Researcher: The target is a DUF7718 domain-containing protein, and the site is mostly beta strand, mixing charged side chains with aromatic and aliphatic ones. How does a nanobody displace water from such a surface while keeping its polar groups satisfied?

The target sequence is: MKLTRHTYLLTLNDRKRHEHVTEQGAVKQFTVQYETFIEGNWCPVIRYDTAHGFPHMDRIRPDDTVEKIPLLTKDLGEALTFADQDIDENWARYKEAYLKRKRA

The starting nanobody is: EVQLVESGGGLVQPGGSLTLSCAASGSTFSNYDMAWYRQAPGKKRELVAEILDEGNTEYMDSVKGRFTISRDNAKNSVYLQMNSLRAEDTAVYYCAAPNARDLYNTKNHWGQGTLVTVSS

Backbone model:
């Protein structure tokens, strides 16, 4: 099994952290997470992972409660690609929603 | 567990240079991303530069081209070379170590800070 890990800085205060495990070329598990830096701390906002045996998206609230949303595909390679792309394209929208909840 | 100690701060004229050092102990240093933060009086702490465990770097816009972060894993040390210093760079500078190996643990380990004063 091979572990691959990367951190991608979207801005100085916003990052995507990516981790996946492959076996014989097939994705076996992953975590892809968008985090934002607030008041001295990196705060997770969106997490895609394969915990519990299926790919899903976590929308993480400022109080650390989580809304779990299953992904439509069960193909882990396809799910990983979607997760990376969704964060790359939509992190700012996710950040805005998170900050609105922090103020509410 | 990592323990971080900064050094190299001081008083310098605008346009001058300083090198900050951060010595790490207590854990396998090569497993950590390392960063420099700064906090000016009355302001929030801000990220200045980050160097990942694989060596990639990023900088805040106002310091790009003037500051260089580097690491020496054999010496368990991170450096910040600060050139062309400006009054706005005056702050306490902190070394920090986010945990590179655990995406669910986002807490930094912090040093005590070293003061940089840029004054004519």

Modeller: All the structures and binding outcomes here are computed estimates, and none has been measured. Numbering runs sequentially along each chain, without an antibody scheme. Each mutant is compared with the reference, the best design so far. Initially that is the starting nanobody, which has no reliably modelled position on the target.

Researcher: So its contacts are unknown. What does N108W, in CDR3, do to binding?

Modeller: Predicted binding becomes weaker. The mutant cannot be placed reliably either, so no contact explains the loss.

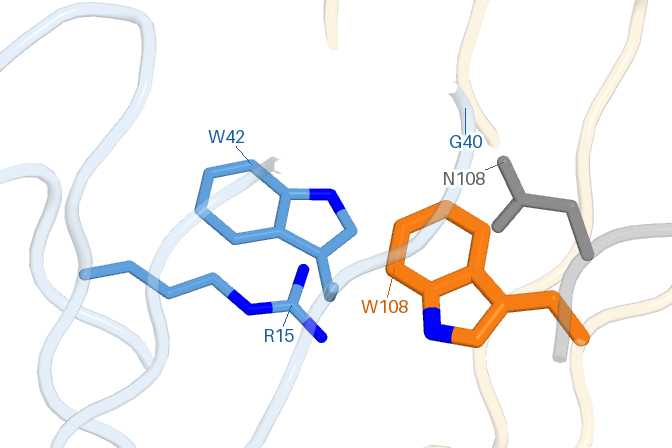
N108W is shown with the old side chain in gray, the new one in orange, and target Arg15, Gly40 and Trp42 in blue. Only one of the repeated predictions is pictured each time, with dashes for its possible hydrogen bonds; the text goes by what most predictions agree on, which may be fewer bonds.

Researcher: L52D+Y59Q makes two CDR2 positions more polar. True or false: it binds about as well as the reference?

Modeller: False; it is predicted to bind worse. Its placement is uncertain, and neither mutation can be blamed individually.

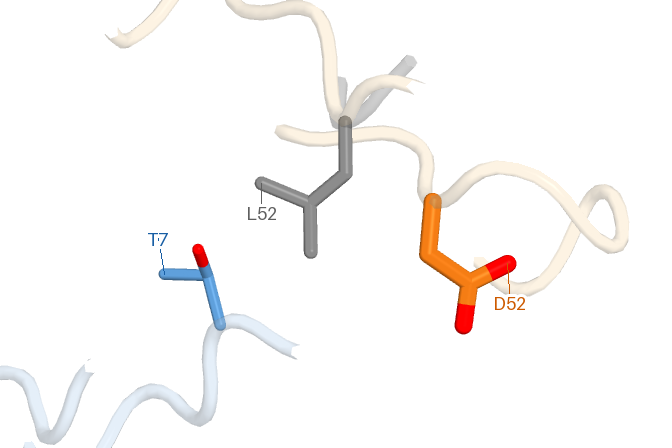
L52D is shown with target Thr7.

Researcher: R101W trades a CDR3 positive charge for an aromatic ring. Is that positive, negative or null for affinity?

Modeller: Most likely null, by prediction. The nanobody still has no dependable orientation.

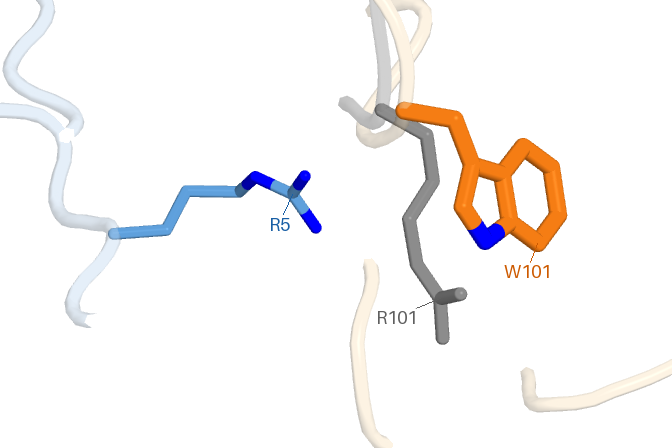
R101W is shown with target Arg5.

Researcher: Is E54D, shortening an acidic side chain in CDR2, likely to hurt?

Modeller: No, the modelled interaction stays about the same. That fits a conservative change, though the contacts remain unknown.

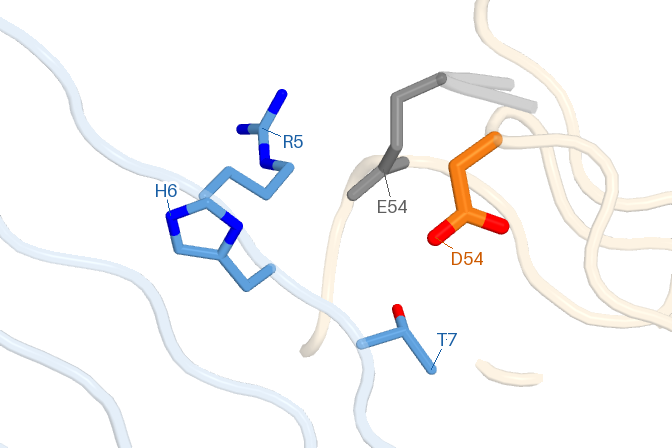
E54D is shown with target Arg5, His6 and Thr7.

Researcher: How would Y104R, replacing a CDR3 ring with a positive charge, change the interaction?

Modeller: Little change is expected, and no trustworthy binding geometry emerges.

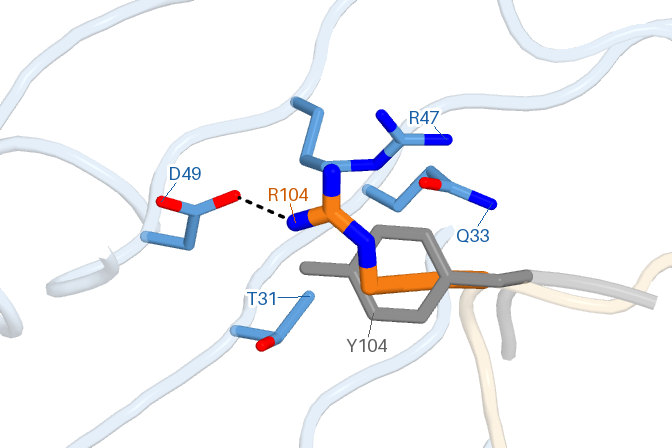
Y104R is shown with target Thr31, Gln33, Arg47 and Asp49.

Researcher: Describe the effect of Y59V+T106N, in CDR2 and CDR3 respectively.

Modeller: Predicted affinity falls, with the placement still unresolved. Both double mutants remove binder Tyr59, but neither isolates its contribution.

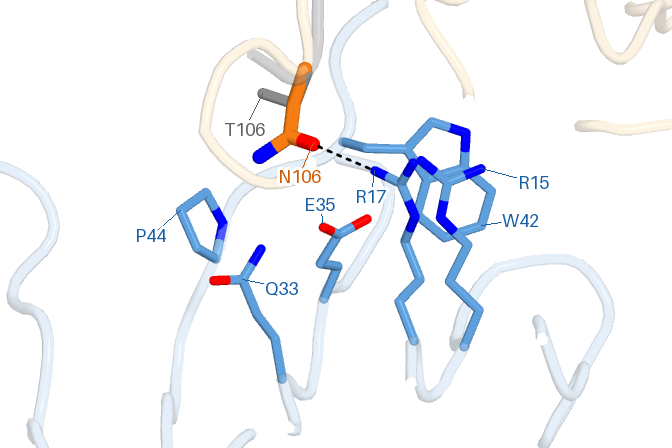
T106N is shown with target residues including Glu35, Trp42 and Pro44.

Researcher: What follows from L52Y, which puts an aromatic ring into CDR2?

Modeller: Computed binding weakens. Without a credible arrangement of the two proteins, the cause is unclear.

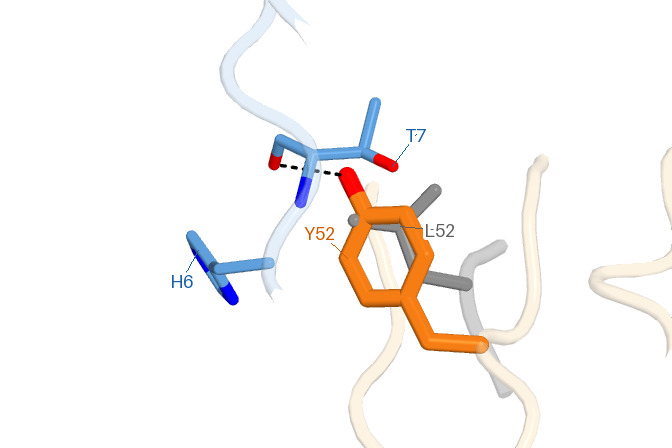
L52Y is shown with target His6 and Thr7.

Researcher: T106W greatly enlarges a CDR3 side chain. Is it true that this mutant and the reference bind about equally?

Modeller: No, the mutant is predicted to bind worse, again without reliable contacts to interpret. The starting nanobody remains the reference.

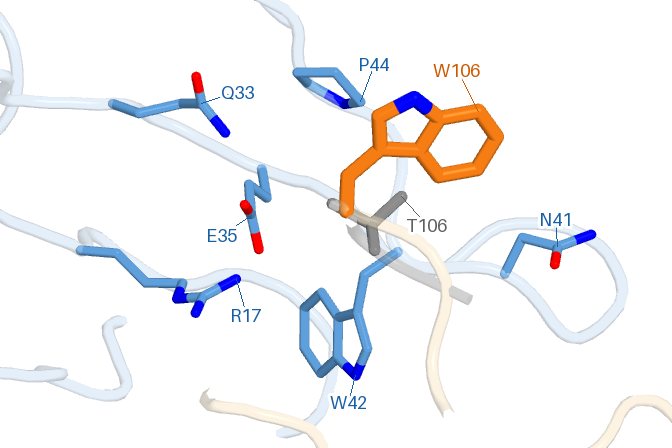
T106W is shown with target residues including Glu35, Trp42 and Pro44.

Researcher: L103W enlarges another CDR3 side chain. How do you rate it for affinity?

Modeller: Strongly positive in the prediction, and it becomes the reference. The nanobody now has a defined position. Its Trp103 lies against target Arg17, Glu19, Thr31 and Gln33, with backbone hydrogen bonds to target Gln33 and Arg47. The broad indole probably anchors the loop by covering the carbon-rich parts of these polar side chains, perhaps adding a cation–pi interaction with Arg17.

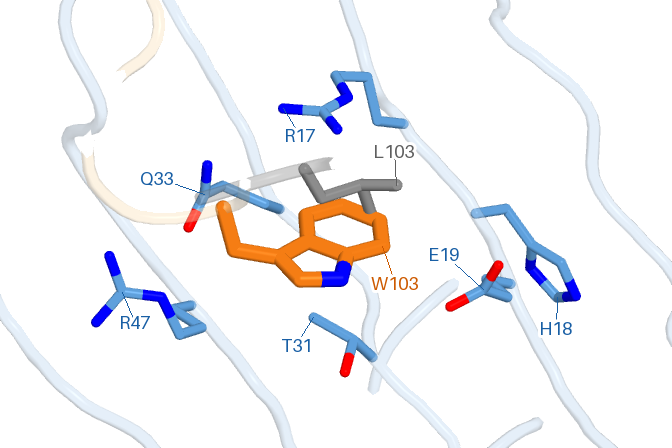
L103W is shown with target Arg17, His18, Glu19, Thr31, Gln33 and Arg47.

Researcher: W103H puts a smaller, more polar ring against that same patch. Is it likely to hurt?

Modeller: Yes, predicted binding is far worse. Binder His103 keeps the backbone bonds, touches target Arg17, Thr31 and Gln33, and hydrogen-bonds to target Glu19. Other hydrogen bonds appear, while binder Glu54 loses its salt bridge to target Arg5. Extra polar bonds apparently cannot replace the indole's surface, perhaps because they merely substitute for bonds to water.

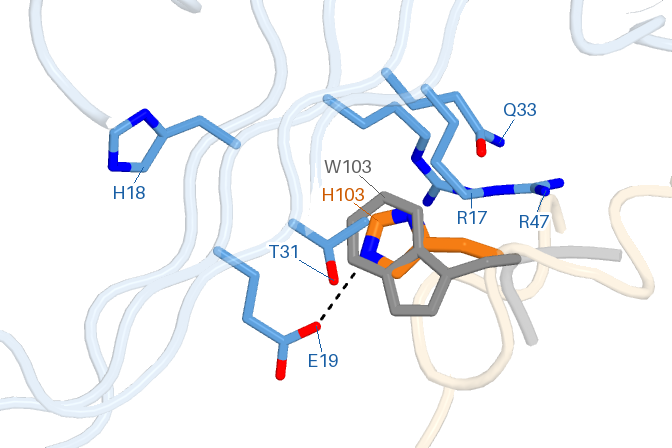
W103H is shown with target Arg17, His18, Glu19, Thr31, Gln33 and Arg47.

Researcher: Binder Tyr104 rests against target Arg47. How would Y104N change the interaction?

Modeller: It is expected to weaken it. Asn104 hydrogen-bonds to that arginine instead, and distant contacts rearrange, with binder Trp110 leaving target Phe37, for example. A short amide may offer too little packing surface. The longer arginine is tolerated here, though only in the starting design, whose geometry is uncertain.

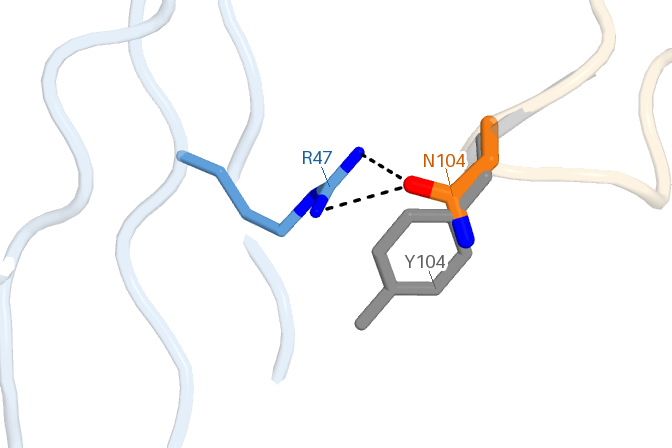
Y104N is shown with target Arg47.

Researcher: Binder Thr106 touches target Glu35, Trp42 and Pro44, and hydrogen-bonds to the backbone of that tryptophan. Describe the effect of T106L.

Modeller: Predicted affinity holds steady, so the reference keeps threonine. Leucine retains those neighbours and adds target Cys43, but forfeits the hydrogen bond. Binder Trp110 also loses its bond to the backbone of target Gly40. Added packing plausibly offsets the lost bonds, although the earlier tryptophan cautions against bulk alone.

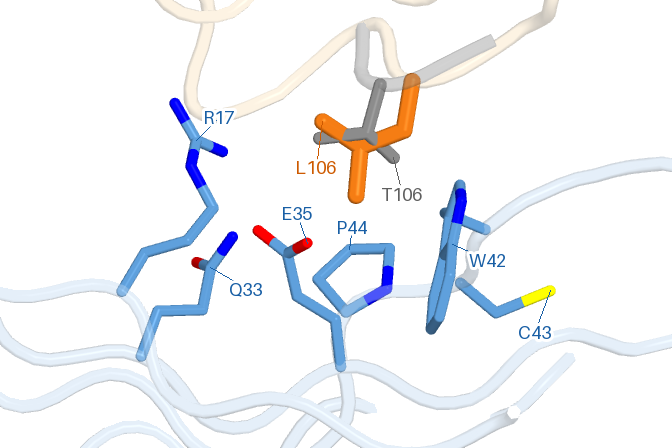
T106L is shown with target residues including Glu35, Trp42, Cys43 and Pro44.

Researcher: Binder Arg101 sits close to target Arg5, another positive charge. What consequence does R101E have?

Modeller: Predicted binding becomes far weaker. Glu101 finds no stable partner, and the nanobody shifts. Binder Asp53 and Glu54 lose their salt bridges to target Arg5, and binder Asp102 loses its backbone bond to target Arg17. New contacts, including binder Lys44 with target Glu39, do not compensate. Since R101W is neutral in the starting design, the trouble may be adding an acid to already acidic loops more than losing arginine.

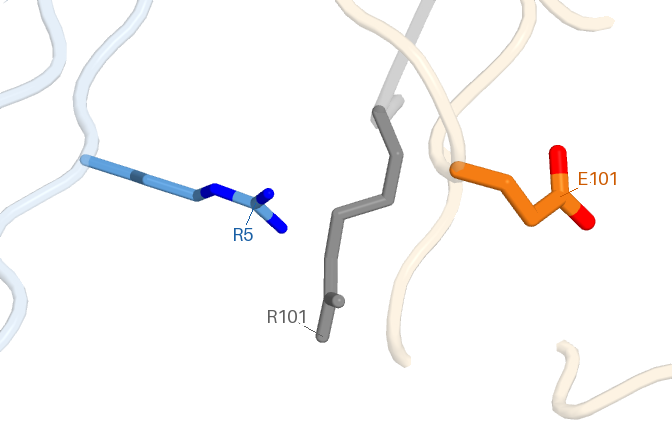
R101E is shown with target Arg5.

Researcher: In the reference, binder Leu52 only grazes target Thr7. True or false: L52Y on this background binds about equally well?

Modeller: False; it is predicted to bind better, and L52Y+L103W becomes the reference. Tyr52 makes fuller contact with target Thr7. Binder Glu58 now meets target Leu9, and binder Pro98 meets target Trp42, although binder Tyr37 loses its hydrogen bond to that tryptophan and binder Glu54 its salt bridge. The same mutation is unfavorable in the starting design, so the ring probably helps only once Trp103 positions the nanobody.

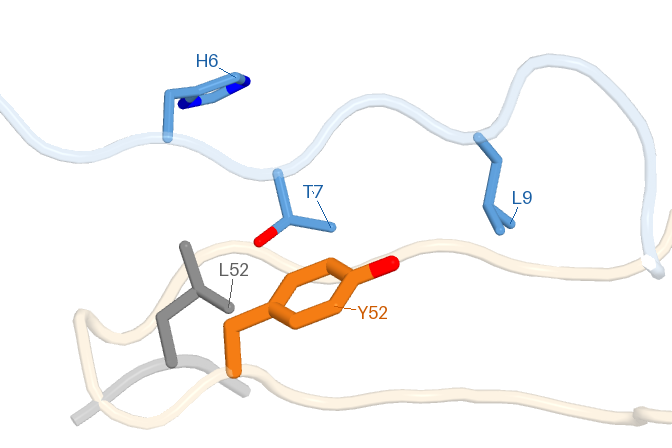
L52Y is shown with target His6, Thr7 and Leu9.

Researcher: Binder Glu54 now just brushes target Arg5, His6 and Thr7. Rate E54W for affinity.

Modeller: Strongly negative, by prediction. Trp54 lies against target Arg5 and His6, while binder Pro98 loses contact with target Trp42. Given the neutral E54D result, an acid may suit the surroundings of this arginine better than a bulky ring does, even without a steady salt bridge.

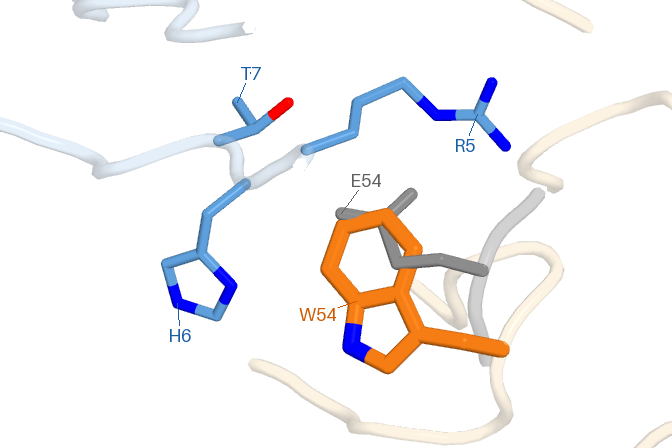
E54W is shown with target Arg5, His6 and Thr7.

Researcher: In CDR3, Pro98 touches target Trp42 and Lys107 touches target Asn41. Is P98N+K107N likely to hurt?

Modeller: No, it is predicted to help greatly, and both mutations join the reference. Asn98 hydrogen-bonds to target Arg15, while Asn107 keeps the contact with target Asn41. The gain could come from the new bond, from releasing proline's backbone constraint, or from removing a positive charge near an arginine-rich surface. Neither mutation appears alone, so the credit cannot be divided.

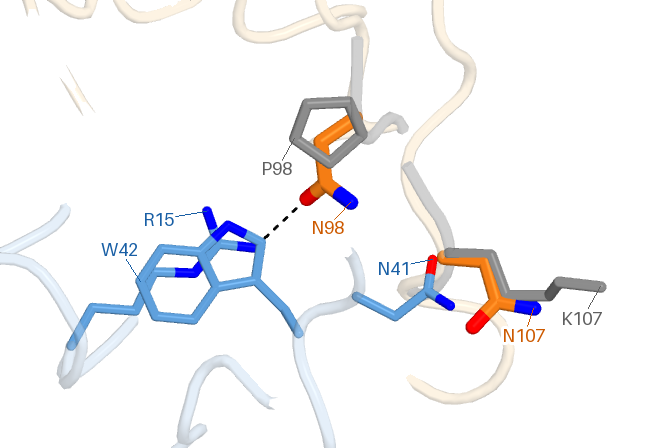
P98N+K107N is shown with target Arg15, Asn41 and Trp42.

Researcher: Binder Trp103 still covers target Arg17, Glu19, Thr31 and Gln33. How would W103Q change the interaction?

Modeller: It would sharply weaken predicted binding. Gln103 retains only the packing against target Thr31 and the backbone bond to target Gln33. Binder Asp102 loses its backbone bond to target Arg17, though binder Tyr104 gains a hydrogen bond to target Asp49. Like leucine and histidine, glutamine seems too small to span the patch.

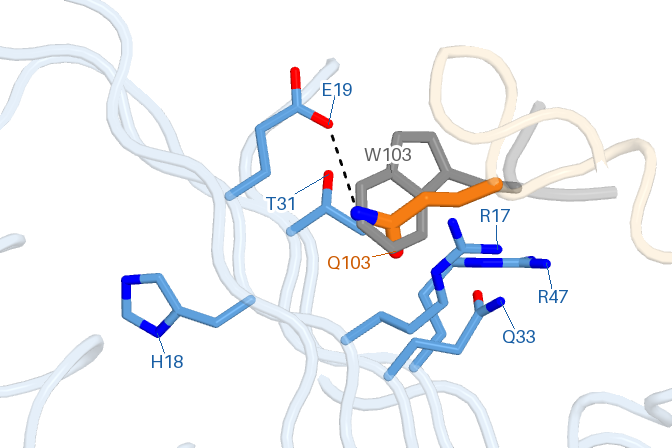
W103Q is shown with target Arg17, His18, Glu19, Thr31, Gln33 and Arg47.

Researcher: Which design is best overall?

Modeller: L52Y+P98N+L103W+K107N, which has a confidently modelled interface and is predicted to bind far better than the start.

Its sequence is: EVQLVESGGGLVQPGGSLTLSCAASGSTFSNYDMAWYRQAPGKKRELVAEIYDEGNTEYMDSVKGRFTISRDNAKNSVYLQMNSLRAEDTAVYYCAANNARDWYNTNNHWGQGTLVTVSS

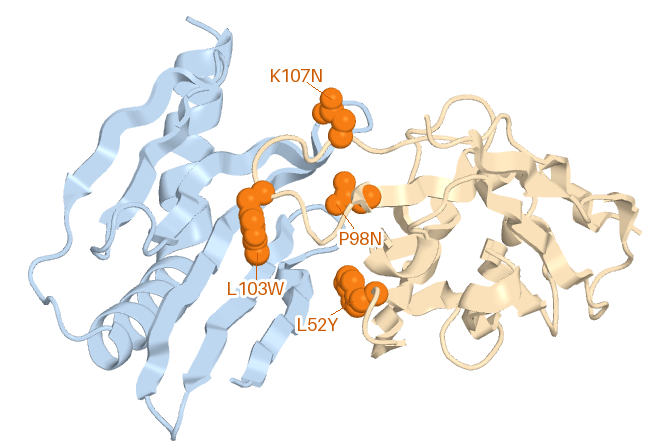
The whole final complex is shown with the target in pale blue, the binder in pale orange, and the side chains that differ from the start as orange spheres.

Researcher: What does this target want from a binder?

Modeller: Above all, the predictions favor tryptophan at binder position 103, spread across target Arg17, Glu19, Thr31 and Gln33, with CDR3 backbone bonds to target Arg17, Gln33 and Arg47. Around it, they favor tyrosine over asparagine at 104, accept threonine or leucine at 106, and prefer the asparagine pair at 98 and 107, facing target Arg15 and Asn41.

With that anchor present, they favor tyrosine at binder position 52 against target Thr7, and acidic CDR2 residues near target Arg5, where binder Asp53 forms a salt bridge. The modelled interface also pairs binder Glu50 with target Arg15 and rests framework Tyr37 and Trp110 on target Phe37, though no mutant tests those positions.

The predictions argue against smaller side chains at binder position 103, glutamate at 101 and tryptophan at 54. They also disfavor tryptophan at 106 or 108, at least in the starting design. On this polar surface, they favor preserving the broad aromatic anchor over trading it for extra hydrogen bonds.